# Nanobody edits at an acidic surface of a DUF3969 family protein

The binder covers a largely helical surface of a DUF3969 family protein from Morganellaceae, where acidic side chains lie alongside a hydrophobic patch. All structures and binding outcomes described here are computed, and none is measured.

Target: MKLSYHIEDKHAEKFISLLVLGVLQALDKKLISIDEAEGFIFKPYVSDLLETIKSSKELSKIIIDGCLLDDVKDLIPDKLQGEIDALIERTSSVIRNSKEIGRLVEKEIRVVGKGINEGGM

Starting nanobody (VHH): QLQLQESGPGLVKPSETLSLTCTVSGGDMGVNDDLSGWIRQPPGKGLEWIGHISLLVPLGYEPSLENRVTISVDTSKNQFSLKLSSVTAADTAVYYCARKDKRDYKKHRGQGTLVTVSS

Backbone model:
């Protein structure tokens, strides 16, 4: 059984950037680990996905730089907090510069199981 | 244990091609969707992702390097390589190869190798 969001391409950048900001804030507040953040959003495949839908280059770069946080922690730990702070600001700027989109929440949050996607739209 | 070791020249002349090889031991690199890639740290600076390759994920390169970078895999030797053409002093850095093992989700990284671009 899966929870699914169905977001149109034109809204995906803002949706993903909000998720990224949430994850970065959780990292900053030490609510999750870097490993968990990588498991959730900081994957190179997410950057590739954003390029497929022609999202801004900056959001794709934010994803890639987020994938480096584990390496920053290991190799240059003095710079870890500064990198998290910078990613928060960069992600905030992407959101600030994004056009307002309507009520995405109405669109589609669904529980999806094996062969249960009923109700057709 | 999966281990990664960088090899290649430590000194490269300007305008030439920087060439590094990462040898993977303790695992098999050609049989899953693990990511293999390169990062670097210029002196006194932060980390820069260079690019990555996977059997299941399209190649991704840092946009500012995209036209100078090639990453390739030789599964018969358990190696992947980096070539960066037309180097300048700005390409002086410690270079690391890295691989994320899909099965245990652990990231593995080499010790790093300093490459100096100088006449």
């Amino acid at each position: 059984m899966k929870l699914s969001y169905h977001i149109e391409d034109k809204h995906a950048e803002k949706f993903i950037s909000l998720l990224v900001l949430g994850v970065l804030q959780a990292l900053d507040k030490k609510l999750i680990s870097i490993d968990e953040a990588e498991g959730f959003i900081f994957k190179p495949y997410v950057s590739d996905l954003l390029e497929t839908i022609k999202s801004s280059k900056e959001l794709s770069k934010i994803i890639i730089d987020g994938c480096l946080l584990d390496d920053v922690k290991d190799l240059i730990p003095d710079k870890l907090q500064g990198e998290i702070d910078a990613l928060i600001e960069r992600t905030s700027s992407v959101i600030r510069n994004s056009k307002e989109i309507g009520r995405l929440v109405e669109k589609e949050i669904r529980v999806v199981g094996k062969g249960i996607n009923e109700g057709g739209m | 244990q999966l281990q990664l070791q960088e090899s290649g020249p430590g000194l490269v002349k300007p305008s030439e091609t920087l060439s590094l090889t990462c040898t993977v031991s303790g695992g098999d690199m050609g049989v899953n969707d693990d990511l293999s890639g390169w990062i670097r740290q210029p002196p006194g600076k932060g980390l820069e992702w260079i690019g990555h390759i996977s059997l299941l994920v399209p190649l991704g390169y840092e946009p500012s390097l995209e036209n100078r970078v090639t990453i390739s895999v030789d599964t018969s030797k358990n190696q992947f390589s980096l070539k960066l053409s037309s180097v300048t002093a700005a390409d002086t850095a410690v270079y690391y190869c890295a691989r994320k093992d899909k099965r245990d989700y652990k990231k593995h990284r080499g010790q790093g190798t300093l490459v100096t671009v100088s006449s």

Numbering is sequential along each chain and follows no antibody scheme. Each step edits the running best, which is initially the starting nanobody.

At the outset, the binder's framework residues Leu47, Trp49 and Tyr96 cover target Ile64, Leu68, Val72, Leu75 and Ile76. Binder Arg109 forms salt bridges with target Asp71 and Asp74, and binder Glu62 pairs with target Lys61.

## CDR2, CDR3 and the surface around target Asp71

The first step combines Pro58Tyr in CDR2 with Lys107Asn in CDR3. The proline grazes target Asp48, while the lysine pairs with target Asp71 and hydrogen-bonds to the Cys67 backbone. For this variant, predicted affinity stays about level with the running best, and the edits are not kept. The tyrosine rests against target Asp48, but the asparagine only brushes target Asp70, so added packing may offset lost polar contacts.

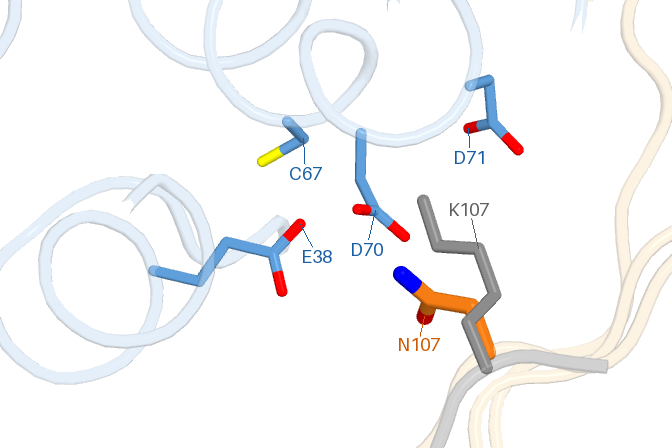
Lys107Asn, with the old side chain in gray, the new one in orange, and target Glu38, Cys67, Asp70 and Asp71 in blue. Each close-up shows one of several predicted models, with close polar atoms joined by dashes; some don't hold up in repeat predictions, and the text doesn't count them.

Lys100Arg and Arg103Tyr replace a CDR3 lysine paired with target Glu38 and an arginine with no steady contact. They yield a binder predicted to grip the target far more firmly, and it becomes the running best. The new arginine pairs with target Asp71, while the tyrosine and binder Lys102 lie against target Tyr45. Arginine's reach and the aromatic packing may both help, but this step does not separate them.

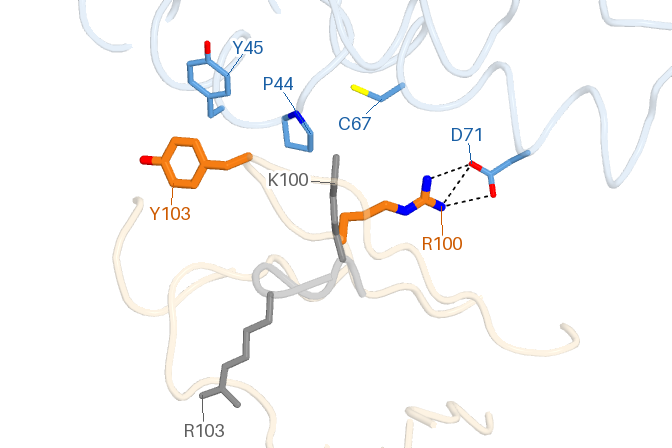
Lys100Arg and Arg103Tyr near target Pro44, Tyr45, Cys67 and Asp71, with the earlier binder overlaid on the new pose.

Tyr103Asp and Lys107Arg change the ring against target Tyr45 and a lysine now paired with target Glu38 and Asp70. With both in place, the modelled engagement is worse, and the running best stands. The arginine reaches target Asp71 and the Cys67 backbone, but the aspartate finds no partner. A carboxylate is probably a poor substitute for a ring on this acidic surface.

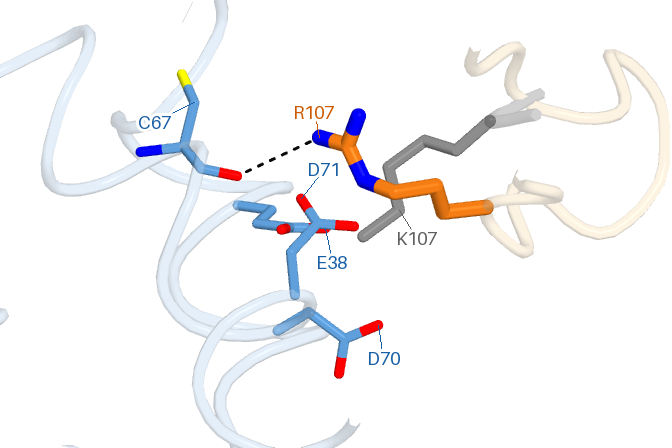
Lys107Arg beside target Glu38, Cys67, Asp70 and Asp71.

## CDR3 along target Glu38, Pro44 and Tyr45

Tyr105Asn replaces a CDR3 ring that has no lasting contact with the target. Versus the running best, the variant is predicted to bind better, and the edit is carried forward. The asparagine nestles among target Glu38, Pro44 and Cys67, hydrogen-bonding to Glu38 and the Cys67 backbone, and binder Lys106 gains a salt bridge with target Asp35. A short amide appears to fit a niche that tyrosine cannot use.

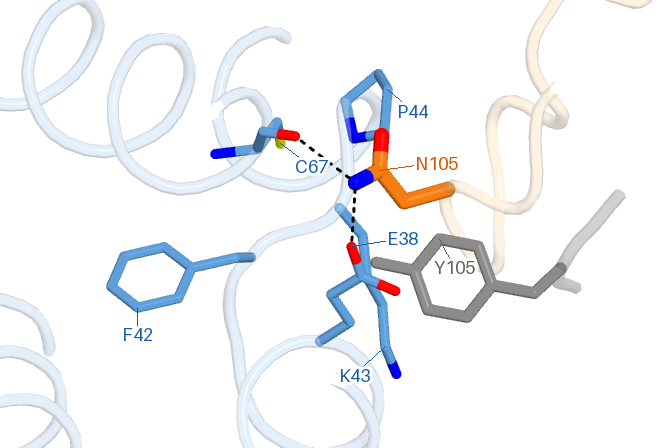
Tyr105Asn near target Glu38, Pro44 and Cys67, with the earlier binder overlaid on the new pose.

Tyr103Phe removes the hydroxyl from the ring against target Tyr45, and Asn105Gln lengthens the amide between target Glu38 and Cys67. Carrying both, the nanobody is expected to be a far weaker binder, and neither edit is kept. Both new side chains lack steady contacts. Glutamine may be too long for the niche, although the missing hydroxyl could also matter.

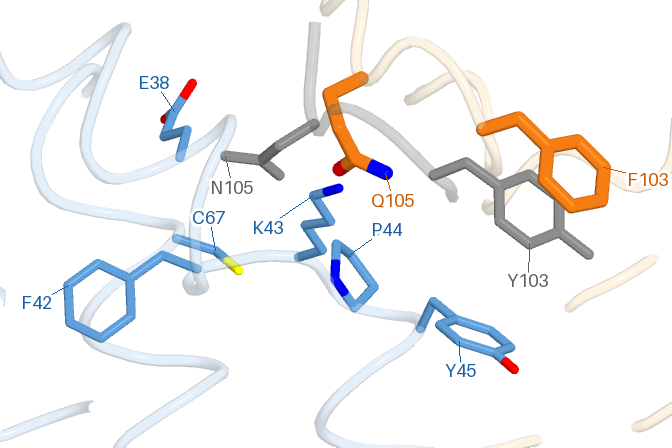
Asn105Gln and Tyr103Phe with target Glu38, Pro44, Tyr45 and Cys67.

The next step makes Arg100Lys and Lys106Tyr. The arginine holds target Asp71 and the Cys67 backbone, and the old lysine pairs with target Asp35 and Glu38. Predicted affinity falls sharply, leaving the running best unchanged. The new lysine only lies against target Pro44, and the tyrosine has no stable partner. Losing salt bridges at both positions is the likely cost.

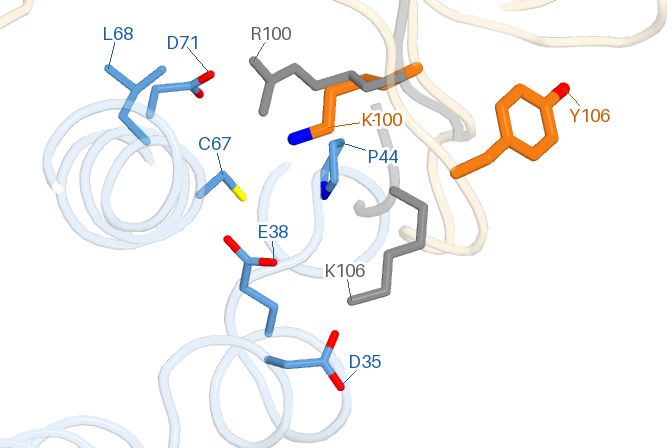
Arg100Lys and Lys106Tyr with target Asp35, Glu38, Pro44, Cys67 and Asp71.

Asn105Lys alone replaces the amide bonded to target Glu38 and Cys67. It yields a binder computed to grip less firmly than the running best, and is dropped. The lysine makes no steady contact despite the nearby acids, which suggests that size and hydrogen-bond geometry matter more here than positive charge.

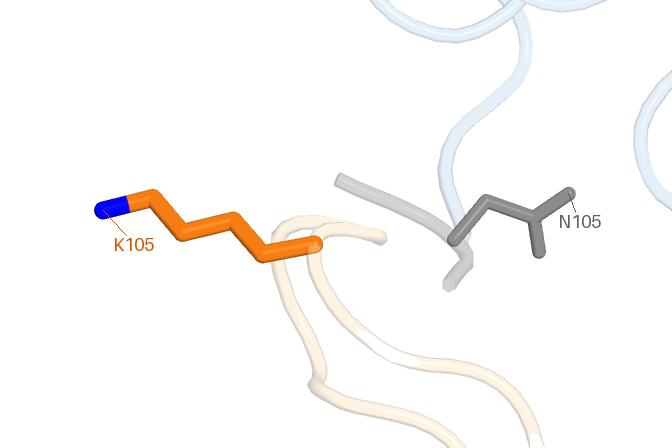
Asn105Lys, with the earlier binder overlaid on the new pose.

Lys102Val comes together with Asp104Tyr. The lysine packs against target Tyr45, shares a backbone hydrogen bond with it and pairs with target Asp48; the aspartate skims target Glu38 and Lys43. With these edits in place, predicted engagement is far worse, and both are discarded. Neither new residue holds the target, and binder Tyr103 leaves target Tyr45. The branched valine or the bulky ring may reshape the loop.

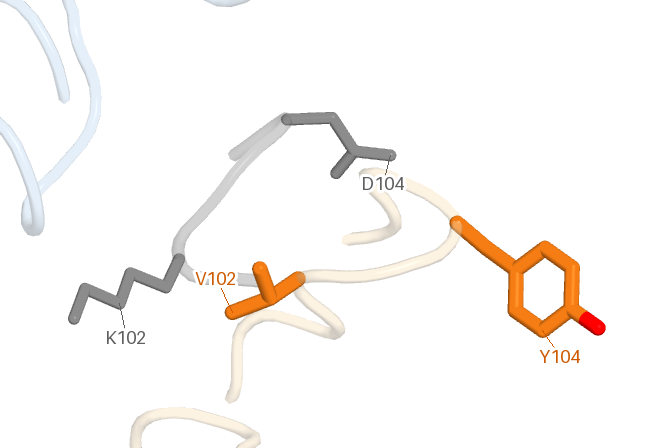
Lys102Val and Asp104Tyr, with the earlier binder overlaid on the new pose.

## CDR2 and CDR3 around target Tyr45 and Asp48

Gly60Lys adds a side chain at a CDR2 position with no steady contact, while Lys102Gln replaces the lysine touching target Tyr45 and Asp48. Versus the running best, this variant binds better in the prediction and takes its place. The new lysine hydrogen-bonds to target Ser47 and pairs with target Asp48 and Glu51, and the glutamine retains the backbone bond to target Tyr45. CDR2 may be better placed to reach these acids, though neither edit is tested alone.

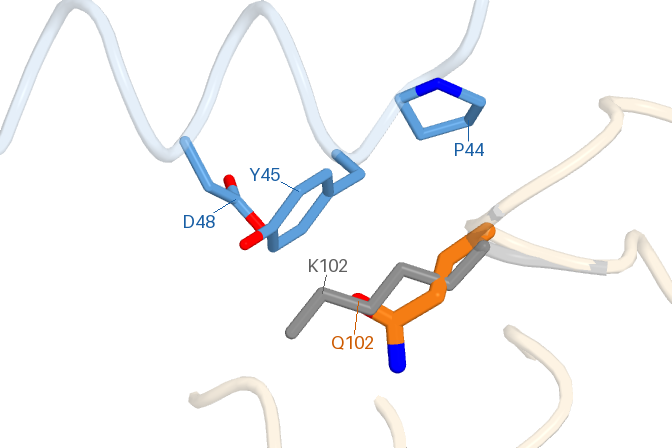
Lys102Gln beside target Pro44, Tyr45 and Asp48.

His52Met alters a CDR2 residue in light contact with target Pro44 and Ile64, and Asn105His replaces the amide linking target Glu38 and Cys67. Carrying both, the nanobody is predicted to be a weaker binder and is set aside. Neither replacement makes a steady contact. The imidazole probably cannot reproduce asparagine's hydrogen bonds, while methionine's share is unknown.

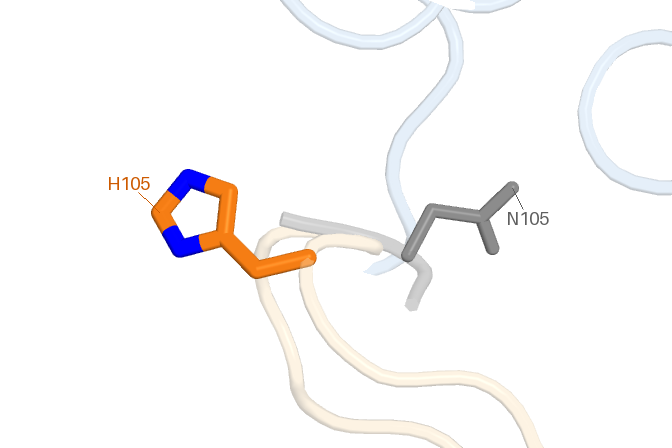
Asn105His, with the earlier binder overlaid on the new pose.

Tyr103Pro removes the ring resting on target Tyr45. For this variant, computed affinity falls relative to the running best, so the tyrosine stays. Proline finds no partner, and framework contacts from binder Gln41 to target Ile76 and from binder Gly44 to target Lys79 disappear. Lost packing, a constrained backbone or both may shift the pose.

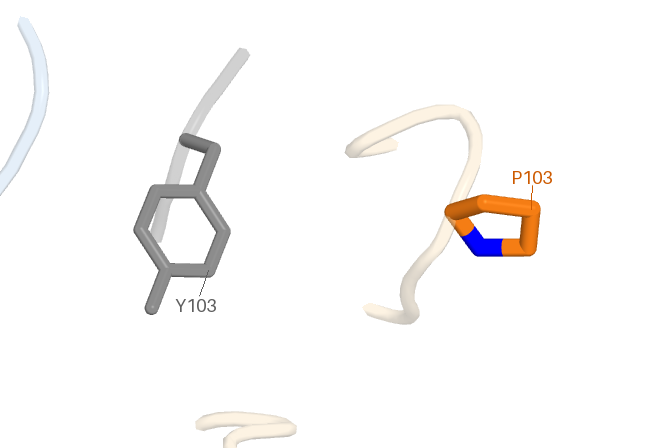
Tyr103Pro, with the earlier binder overlaid on the new pose.

Asn105Pro replaces the residue seated among target Glu38, Pro44 and Cys67. It yields a binder expected to hold the target less firmly, and is not retained. Proline touches target Glu38, and binder Arg100 loses its salt bridge with target Asp71. Proline's inability to donate hydrogen bonds plausibly contributes.

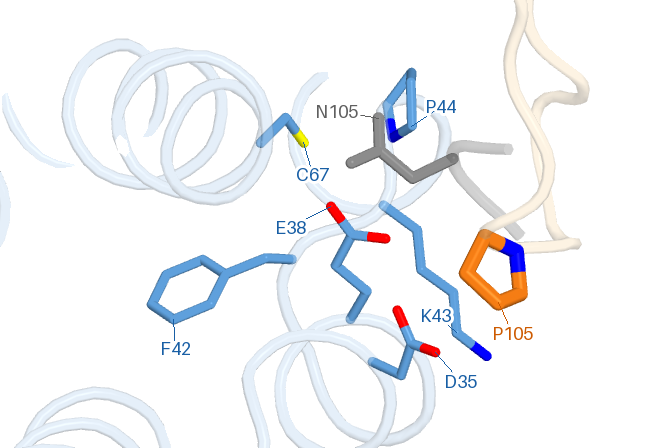
Asn105Pro with target Asp35, Glu38, Pro44 and Cys67.

## The loops facing target Lys43, Pro44 and Cys67

Asp101Gly and Asp104Asn remove two CDR3 charges, the first grazing target Pro44 and the second target Glu38 and Lys43. With both in place, the target is predicted to be engaged about as well as by the running best, which is retained. The new residues make the same marginal contacts, suggesting that neither carboxylate contributes much.

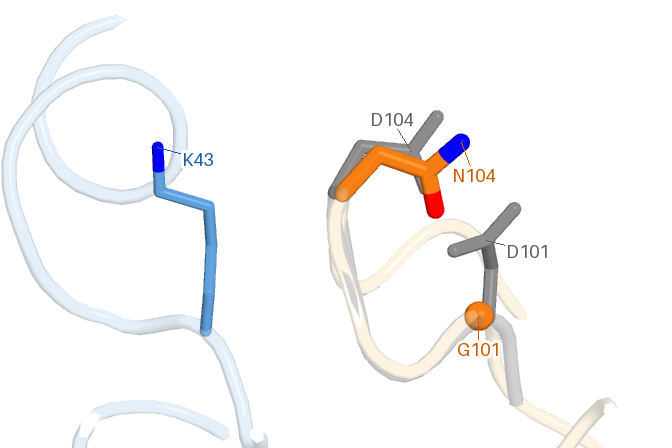
Asp104Asn and Asp101Gly with target Lys43.

His52Ile and Lys60Ser change the histidine brushing target Pro44 and Ile64 and the lysine holding target Ser47, Asp48 and Glu51. Versus the running best, modelled binding is worse, and the edits are dropped. Neither new residue keeps a contact, although binder Trp49 gains contacts with target Leu68 and the Ile64 backbone. Short, neutral serine cannot replace the salt bridges, which likely explains part of the decline.

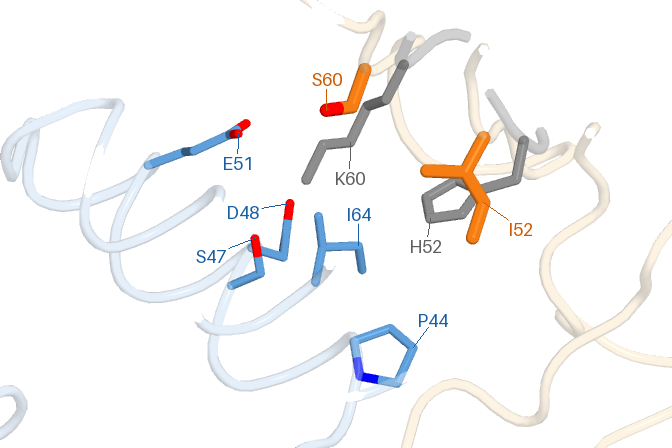
Lys60Ser and His52Ile with target Pro44, Ser47, Asp48, Glu51 and Ile64.

Arg100Lys is next paired with Asp104Ile. The arginine bonds to target Cys67 and Asp71, whereas the aspartate scarcely meets target Glu38 and Lys43. Carrying these edits, the nanobody is a weaker binder by prediction and is not adopted. Lysine again settles against target Pro44, and isoleucine has no stable contact. Arginine's longer, forked side chain seems better able to reach both an acid and a backbone.

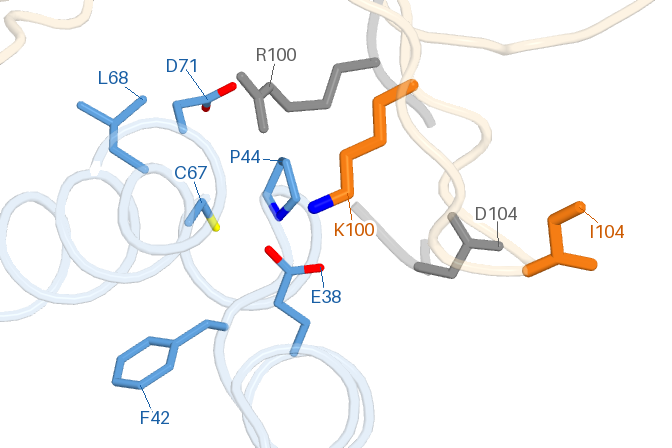
Arg100Lys and Asp104Ile with target Glu38, Pro44, Cys67 and Asp71.

Tyr103Phe and Asn105Thr alter the ring on target Tyr45 and the amide bonded to target Glu38 and Cys67. For this variant, predicted affinity falls, and the running best stands. Phenylalanine preserves the packing on target Tyr45, but threonine touches target Glu38 without either hydrogen bond. This points to binder position 105 as the likelier cause.

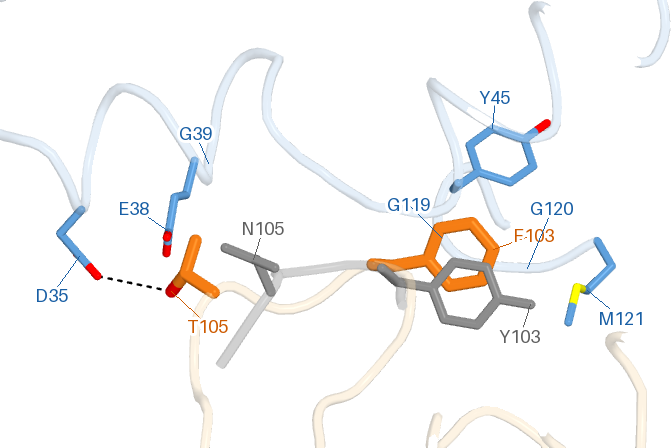
Asn105Thr and Tyr103Phe with target Asp35, Glu38, Gly39 and Tyr45.

Arg100Val and Asn105Lys replace two residues that bond to the target's Cys67 backbone and also hold target Asp71 and Glu38, respectively. They yield a binder modelled to grip less firmly, and are discarded. Valine hardly reaches target Pro44, and lysine lies along target Asp35, Glu38 and Gly39 without a salt bridge. That packing apparently does not make up for the lost polar bonds.

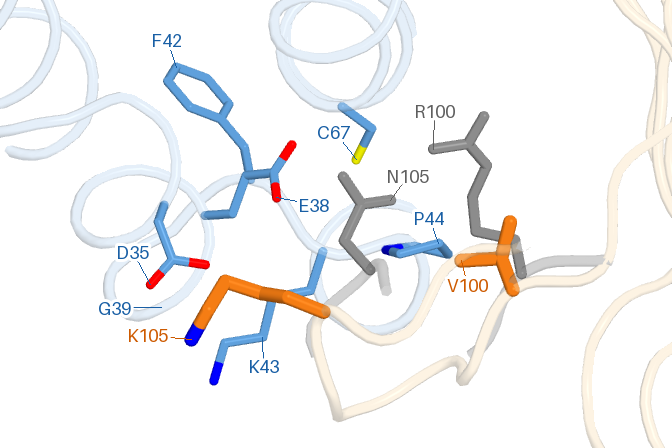
Asn105Lys and Arg100Val with target Asp35, Glu38, Gly39, Pro44 and Cys67.

His52Leu and Tyr103Glu replace the histidine skimming target Pro44 and Ile64 and the ring against target Tyr45. With both in place, predicted engagement is worse, and neither is kept. Leucine packs against target Ile64, but glutamate has no steady partner. As with aspartate at this position, trading a ring for a negative charge is the probable penalty.

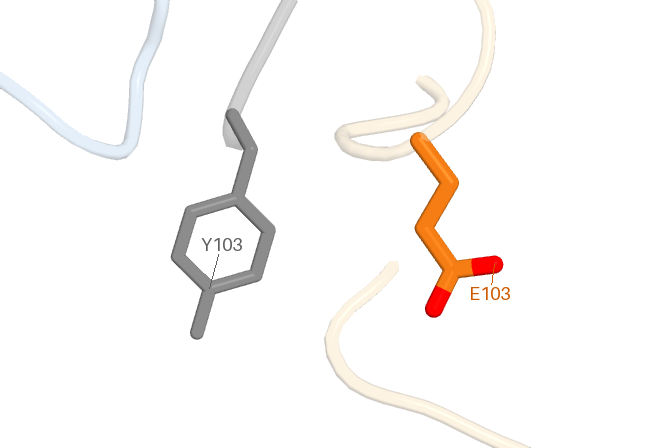
Tyr103Glu, with the earlier binder overlaid on the new pose.

## The whole interface

The best design overall carries Gly60Lys, Lys100Arg, Lys102Gln, Arg103Tyr and Tyr105Asn. It is predicted to bind far better than the starting nanobody, and its interface is modelled with confidence.

Final sequence: QLQLQESGPGLVKPSETLSLTCTVSGGDMGVNDDLSGWIRQPPGKGLEWIGHISLLVPLKYEPSLENRVTISVDTSKNQFSLKLSSVTAADTAVYYCARRDQYDNKKHRGQGTLVTVSS

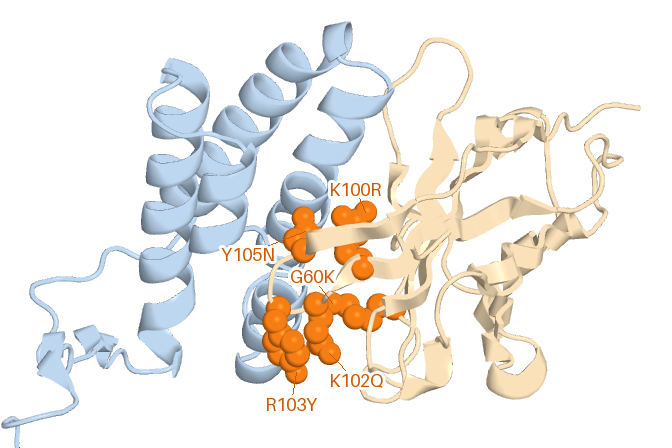
The final complex, with the target in pale blue, the binder in pale orange and side chains that differ from the start as orange spheres.

The predictions favor a binder that covers the hydrophobic patch and places positive charges within reach of the surrounding acids. Binder Leu47, Trp49 and Tyr96 supply the cover, though no step tests them. The charges come from binder Lys60 at target Asp48 and Glu51, binder Arg100 at target Asp71, binder Lys106 at target Asp35, and binder Lys107 and Arg109 around target Asp70, Asp71 and Asp74.

Within the binder's CDR3, the predictions favor arginine over lysine at 100, a residue at 102 that keeps the backbone bond to target Tyr45, and tyrosine at 103 to pack against that same ring. Single edits most clearly support asparagine at 105, whose short amide links target Glu38 to the Cys67 backbone. Binder positions 101 and 104 tolerate glycine and asparagine, respectively.

The predictions disfavor proline at binder positions 103 and 105, and larger side chains at 105. Paired edits also caution against an acid at 103, threonine at 105, bulky hydrophobic residues at 104 and loss of the lysines at 60 or 106, and they show no advantage in replacing binder His52.